# Minibinder variants against a sponge carbohydrate-binding module

The binder covered a surface made mostly of loops, where aromatic side chains lay among polar and charged groups and the strands contributed a phenylalanine and an arginine. This surface belonged to a carbohydrate-binding module family 96 domain-containing protein from Amphimedon queenslandica. All structures and binding changes came from a model's predictions for each variant, and none was measured.

Target sequence: MPRYFHIIFFIAVLSFTGYSESQGPCSGNGPVYCLNATKDILLERGSTNFNFYKFLIFGKHPGFVKKRILIQFDDIPTECDKIVSAKLYLKYWYSHKASYIKTLVNINRTVQVHQVKQDWTESQATSTYRKTGIRWSKPYLALDGTDANPNTLDTVIFPPTKPWLQLDITEAAQNWKNGEENYGVVIWTTNENDDGRDIRFRSREHSTDKPFLSIFCN

Starting binder, 68 residues: MTLLERMLKEYPAVAYLLKLGSEEEIVSAFRAYYLKEKGTDDVEKATKDDYVLFAHEFLDDYIEKNFL

Predicted starting complex, target first:
Amino acid sequence: MPRYFHIIFFIAVLSFTGYSESQGPCSGNGPVYCLNATKDILLERGSTNFNFYKFLIFGKHPGFVKKRILIQFDDIPTECDKIVSAKLYLKYWYSHKASYIKTLVNINRTVQVHQVKQDWTESQATSTYRKTGIRWSKPYLALDGTDANPNTLDTVIFPPTKPWLQLDITEAAQNWKNGEENYGVVIWTTNENDDGRDIRFRSREHSTDKPFLSIFCN
Amino acid sequence: MTLLERMLKEYPAVAYLLKLGSEEEIVSAFRAYYLKEKGTDDVEKATKDDYVLFAHEFLDDYIEKNFL
């Protein structure tokens, strides 16, 4: 009796750590499916890789350099016959109780997302490289068609008082379902060169409220 | 060259941290960071990547203490 209960409890505790086998932080059933991020990083100027960094960031903090978010999700489930919508969710790092952003709360960010068209390696990618020794076409990932589709999937005005950033990437999800390679998406703010536009989100390294993609199927 | 001078040379964004803390606080925080991340206090072996990642962690900790 004691050893059985101890082993069962230990296994259950390991599963609690946000194990992705159960679809992680989103537990939707059909017709809604939730997909976990398979890799995520931020891109910063230079050759430093941010794979183990605890946040995803776009924008620029005073004295620092701009950043962009790069993220890829699980493949579209084969059970999804027709995609009605695909929405990407990032959890704002601070709760709405935080006073950090009183001044910054009133500065909206125009956020855009593009389908990535070049493969990249999470442990190697930087603003310069998509893989060790292999550069992006332009620093920070070219948005002109050579690294990412120039067509913006979604544009939102994000006031950093909301708990979740939501981005519509339905077109990218449809492209992946139709046979295009899934290299994820790049997320940035059009004000990225202005100081104080940086926003932090939880990464897949966090134990809760990880990035997810919500797929509504018919 | 002092540790701080080397940090500033390798990653100029460290200059912003001097608006947030004293040189002593930043150097002490880096030594603690380096010991945690590398398992040694041999900071003479630190590289640019160590300074870049430290600067981000220091900024994050400052924000958490003072704004959350």
């Amino acid at each position: 009796m004691p050893r059985y209960f101890h082993i069962i409890f230990f296994i259950a505790v390991l599963s609690f750590t946000g194990y992705s086998e159960s679809q992680g932080p989103c537990s939707g059933n059909g017709p809604v499916y939730c997909l976990n991020a398979t890799k995520d990083i931020l891109l910063e100027r230079g050759s430093t890789n941010f794979n183990f960094y605890k946040f995803l960031i776009f924008g620029k903090h005073p004295g620092f350099v701009k950043k962009r978010i790069l993220i890829q999700f699980d493949d579209i489930p084969t059970e999804c016959d027709k995609i009605v919508s695909a929405k990407l969710y990032l959890k704002y790092w601070y709760s709405h109780k935080a006073s950090y952003i009183k001044t910054l709360v009133n500065i909206n960010r125009t956020v855009q997302v593009h389908q990535v068209k070049q493969d990249w390696t999470e442990s190697q990618a930087t603003s310069t490289y998509r893989k060790t020794g292999i550069r992006w076409s332009k620093p920070y990932l070219a948005l002109d068609g050579t690294d990412a589709n120039p067509n913006t999937l979604d544009t939102v005005i994000f006031p950093p008082t909301k708990p979740w950033l939501q981005l519509d990437i339905t077109e990218a999800a449809q492209n992946w379902k139709n046979g295009e390679e899934n290299y994820g998406v790049v997320i940035w703010t059009t004000n990225e060169n202005d100081d104080g536009r940086d926003i932090r989100f939880r990464s897949r390294e966090h134990s809760t409220d990880k990035p997810f993609l919500s797929i509504f199927c018919n | 060259m002092t540790l701080l001078e080397r940090m500033l040379k390798e990653y100029p964004a460290v200059a912003y941290l001097l608006k947030l803390g004293s040189e002593e606080e930043i150097v002490s925080a880096f030594r603690a960071y380096y010991l945690k991340e590398k398992g040694t206090d041999d900071v003479e072996k630190a590289t640019k990547d160590d300074y870049v990642l430290f600067a981000h962690e220091f900024l994050d900790d400052y924000i958490e203490k003072n704004f959350l």

The binder's fourth helix ran from target T48 and F50, past Y53 and R200, to W93 and Y100. Binder Y11, in a loop, and A13 and Y16, on helix 2, gathered around target F64. Each mutant was compared with its parent, the best design at that point.

## Y to K at position 16, V to L at position 52

This mutant scored far below the parent and could not be placed reliably. Binder Y16 had rested against target H61, P62 and F64, and binder V52 against target T48 and F50. Lysine may have been a poor substitute for the ring, or leucine too bulky.

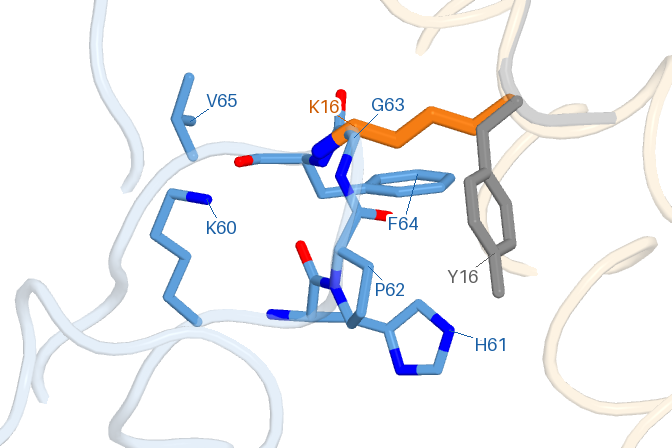
Y to K at position 16 on the parent's pose near target H61, P62 and F64, with the old side chain gray, the new orange and the target blue. Throughout, dashed lines are the polar contacts of just the one model drawn; the text follows the consensus of the predictions, so the two can differ.

## L to N at position 53, H to G at position 56, F to W at position 67

Predicted affinity was far lower, and the binding mode was uncertain. Binder L53 had contacted target T48 and F50, binder H56 had hydrogen-bonded to target E44 and K67, and binder F67 had touched target Y100. Any of these replacements could have hurt, and glycine also tends to loosen helices.

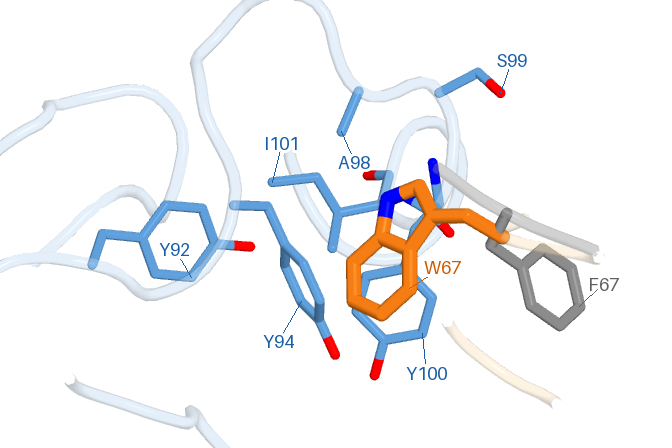
F to W at position 67 on the parent's pose near target S99 and Y100.

## D to S at position 49, L to E at position 59, I to L at position 63

Together these helix 4 replacements scored above the parent and were carried forward. S49 kept the hydrogen bond to target T48. Where L59 had packed against target H61 and F64, E59 hydrogen-bonded to H61 and formed a salt bridge with target R200. Binder L63 kept target W93 but exchanged Y94 and Y100 for I101. The new charge pair was a plausible cause, though no mutant isolated it.

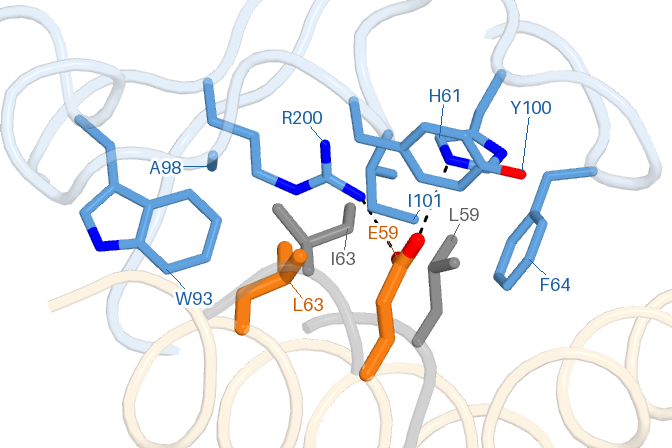
I to L at position 63 and L to E at position 59, near target H61, W93 and R200.

## V to L at position 52, E to G at position 57, L to P at position 63

The combination scored far below the parent, with no dependable placement. Binder V52 had sat against target T48 and F50, and binder L63 against target W93 and I101, while E57 only grazed target Y53. Proline and glycine probably disrupted the main interface helix.

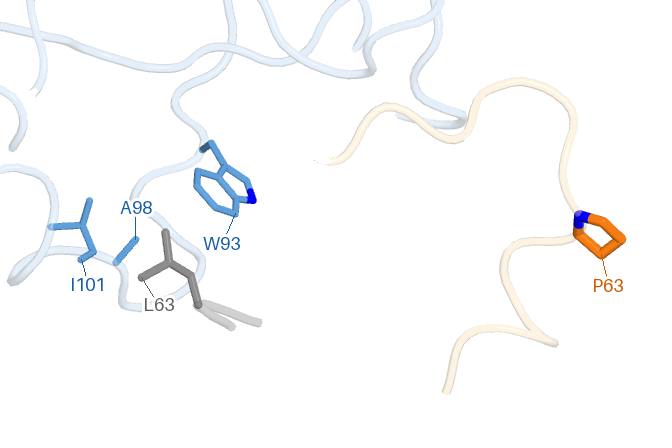
L to P at position 63 on the parent's pose near target W93 and I101.

## A to S at position 13, L to I at position 63

Predicted affinity was higher, and this mutant became the parent. S13 stayed against target F64 while adding a hydroxyl beside that loop. The restored I63 touched target W93 and Y94 instead of W93 and I101, and binder L68 regained target W93. Either replacement could have supplied the gain.

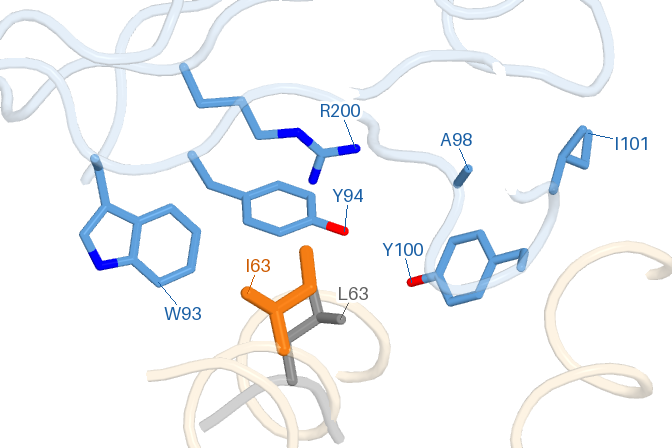
L to I at position 63 near target W93, Y94 and I101.

## S to D at position 49, V to A at position 52

This pair scored below the parent. Aspartate hydrogen-bonded to target T48 just as serine had, but the shorter A52 no longer reached target F50, and binder L53 lost target T48. Thinner hydrophobic packing seemed the likelier cause, although the added charge could have contributed.

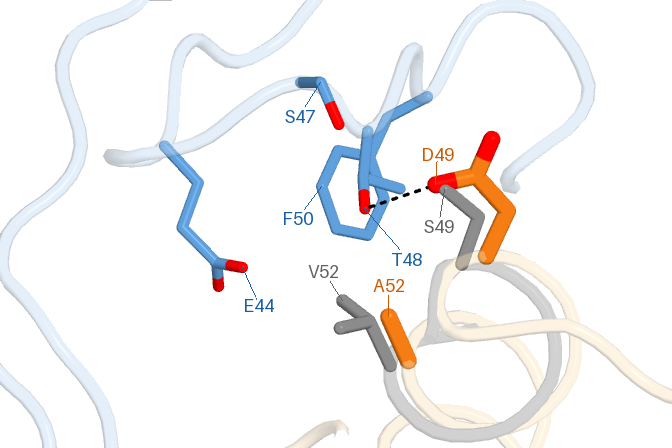
S to D at position 49 and V to A at position 52, near target T48 and F50.

## L to I at position 8

Isoleucine gave higher predicted affinity and was kept. Neither side chain at this helix 1 position held a steady contact with the target. Elsewhere, binder Y11, Y16 and E59 gained packing against target E44, G63 and F64, respectively, suggesting an indirect effect through the binder's own fold.

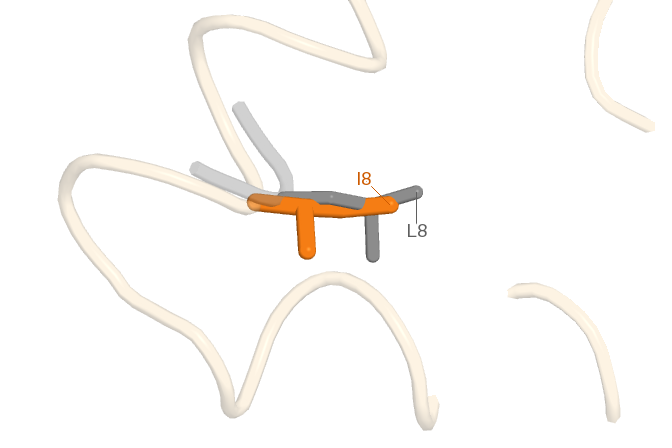
L to I at position 8, with no target residue close enough to draw.

## L to N at position 53

With asparagine here, predicted affinity was far lower and the model found no convincing arrangement. Binder L53 had covered target T48 and F50. Asparagine is similar in size but polar, so this patch probably needed a nonpolar partner.

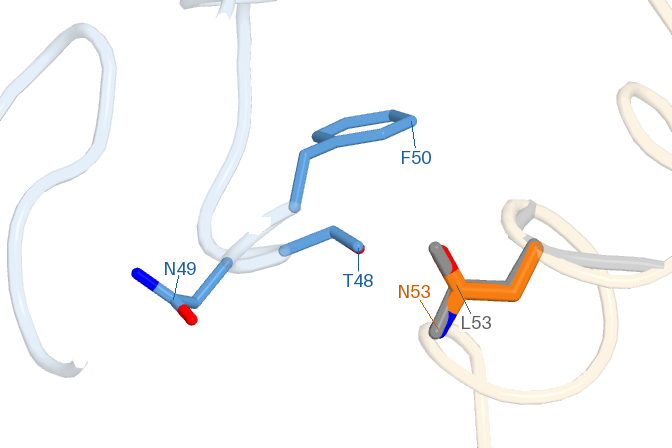
L to N at position 53 on the parent's pose near target T48 and F50.

## A to L at position 55, D to N at position 60

The mutant scored far below the parent, and its position on the target was unresolved. Binder A55 had fitted against target F64, where leucine may have lacked room. D60 had hydrogen-bonded to target Y53 and formed a salt bridge with R200, a charge pairing that neutral asparagine cannot provide.

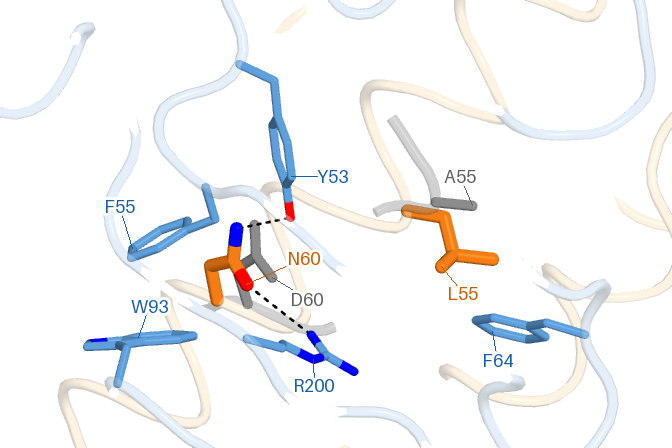
D to N at position 60 and A to L at position 55, near target Y53, F64 and R200.

## L to F at position 53

Phenylalanine scored far below the parent's leucine. It still touched target T48 and F50, but binder S49 lost its packing against target T48, and binder E59 against target F64. The larger ring may have shifted the helix. Taken with the asparagine result, this suggested that both shape and nonpolar character mattered.

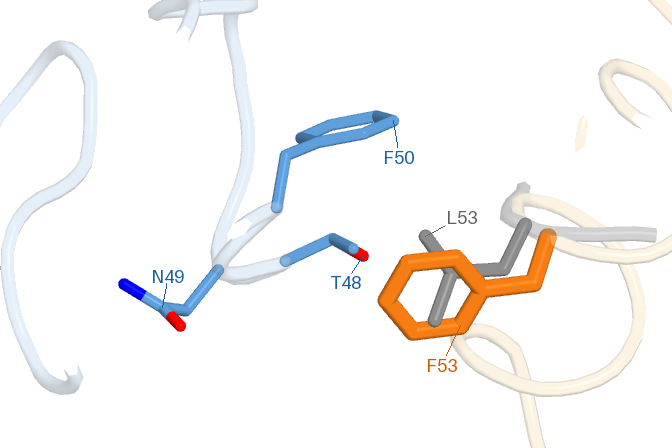
L to F at position 53 near target T48, N49 and F50.

## Y to N at position 16, E to Y at position 59

Far lower predicted affinity followed, without a trustworthy complex. Y16 had lain along target P62, G63 and F64, a stretch asparagine would probably cover less well. Tyrosine at position 59 added bulk and removed the charge that had paired with target R200. The effects could not be separated.

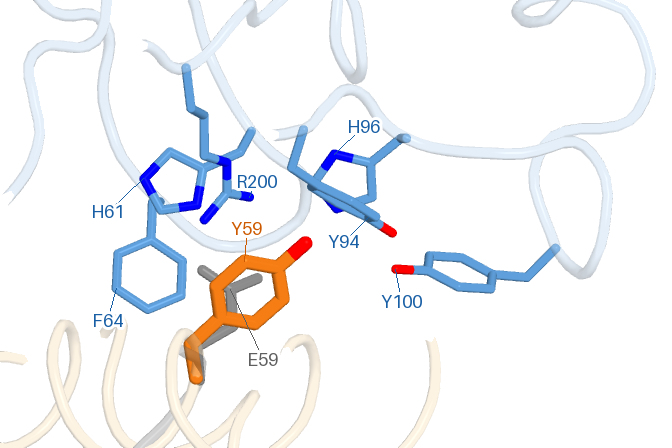
E to Y at position 59 on the parent's pose near target H61, F64 and R200.

## E to D at position 59, D to K at position 60

These replacements scored far below the parent and left the docking uncertain. Both parent acids had formed salt bridges with target R200. Aspartate shortened the reach toward target H61 and R200, while lysine brought a positive charge that the arginine would likely repel.

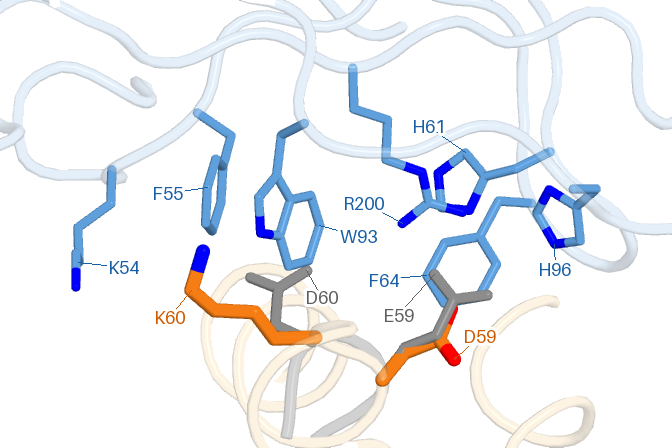
E to D at position 59 and D to K at position 60, on the parent's pose near target H61 and R200.

## H to W at position 56

Tryptophan alone made predicted affinity far lower, and no reliable complex emerged. H56 had hydrogen-bonded to target E44 and K67 while nestled among F50, Y53 and F64. Histidine's compact ring can both donate and accept hydrogen bonds. Tryptophan is larger and lacks the acceptor nitrogen, which probably made it a poor fit.

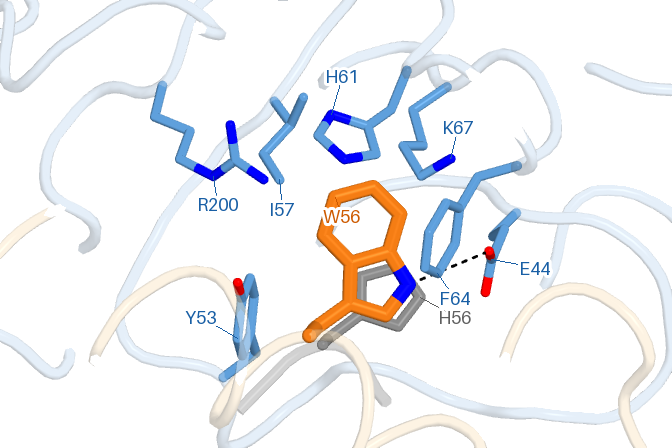
H to W at position 56 near target E44, Y53, F64 and K67.

## L to V at position 17

The valine mutant scored far below the parent. L17 had only brushed target F64, V17 made no lasting target contact, and binder Y11 lost its packing against target E44. These small changes did not explain so large a drop. Valine, shorter and less suited to helices, may have unsettled helix 2.

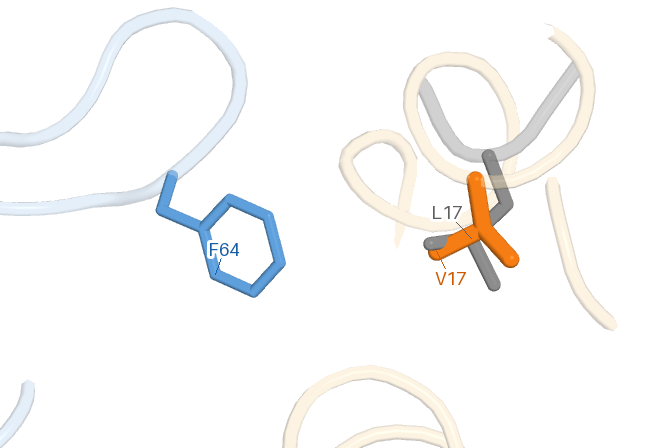
L to V at position 17 near target F64.

## Y to R at position 16, L to A at position 17, D to S at position 60

Predicted affinity fell far below the parent's, with no clear binding mode. The mutant gave up the ring lying along target P62 to F64, the neighboring leucine, and the acid paired with target R200. Each loss could have contributed.

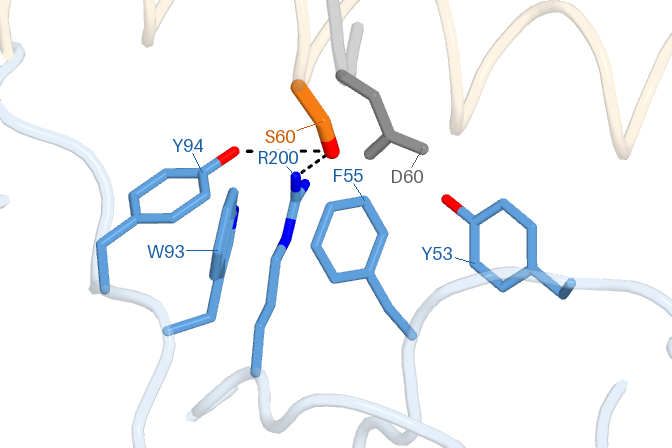
D to S at position 60 near target Y53, F55, W93 and R200.

## L to I at position 68

This mutant scored level with the parent, which was retained. Both side chains touched target W93 from the binder's terminal loop, where there was presumably room for either branching pattern.

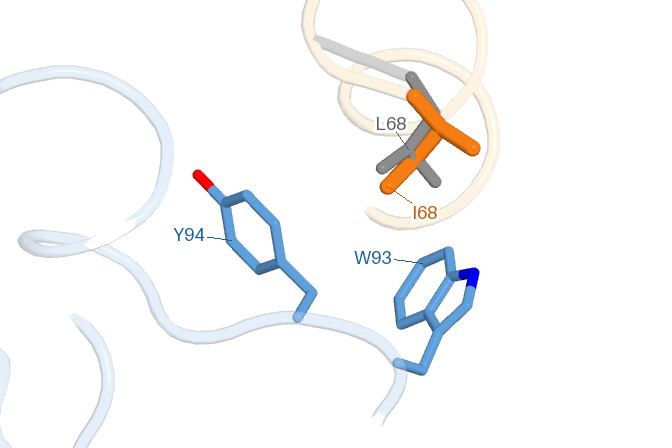
L to I at position 68 near target W93 and Y94.

## L to F at position 53, F to D at position 67

The pair had far lower predicted affinity and could not be positioned with confidence. Phenylalanine at position 53, facing target T48 and F50, had already been costly alone. Aspartate also removed the ring that had met target Y100, but its share of the loss was unknown.

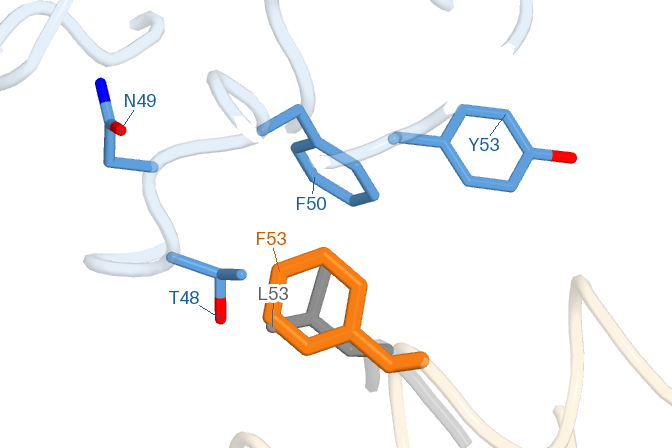
L to F at position 53 near target T48, F50 and Y53.

## The best design and what the predictions favored

Best sequence: MTLLERMIKEYPSVAYLLKLGSEEEIVSAFRAYYLKEKGTDDVEKATKSDYVLFAHEFEDDYIEKNFL

This design scored far above the start. It carried L to I at position 8, A to S at position 13, D to S at position 49 and L to E at position 59. In its confidently predicted interface, binder S13 also hydrogen-bonded to the backbone of target G63.

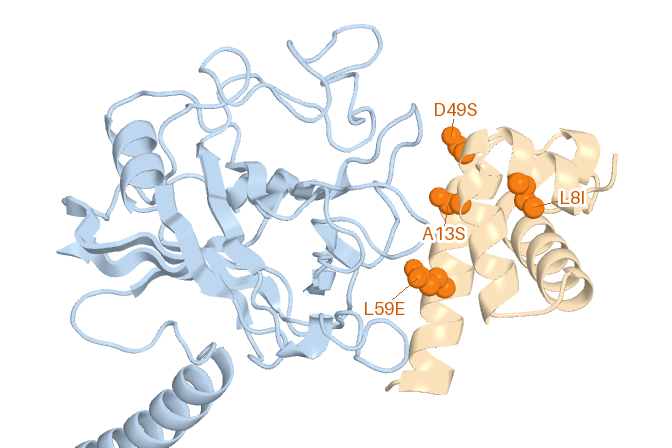
The final complex, with the target pale blue, the binder pale orange and side chains that differ from the start as orange spheres.

The predictions favored an unbroken helix 4 with histidine at position 56, linking target E44 and K67, and leucine at position 53 against target T48 and F50. Single replacements supported both choices, as well as isoleucine at position 8 and leucine at position 17, which had little or no target contact. Position 68 accepted leucine or isoleucine against target W93.

Evidence from combined replacements was less direct. It favored binder E59 and D60 as acids facing target R200, and small residues at positions 13 and 55 with tyrosine at 16 around target F64. It also favored serine at 49 and valine at 52 beside target T48, and isoleucine at 63 against target W93 and Y94. The predictions argued against polar or bulky residues at 53, a larger ring at 56, positive charge facing target R200, and glycine or proline within the interface helix.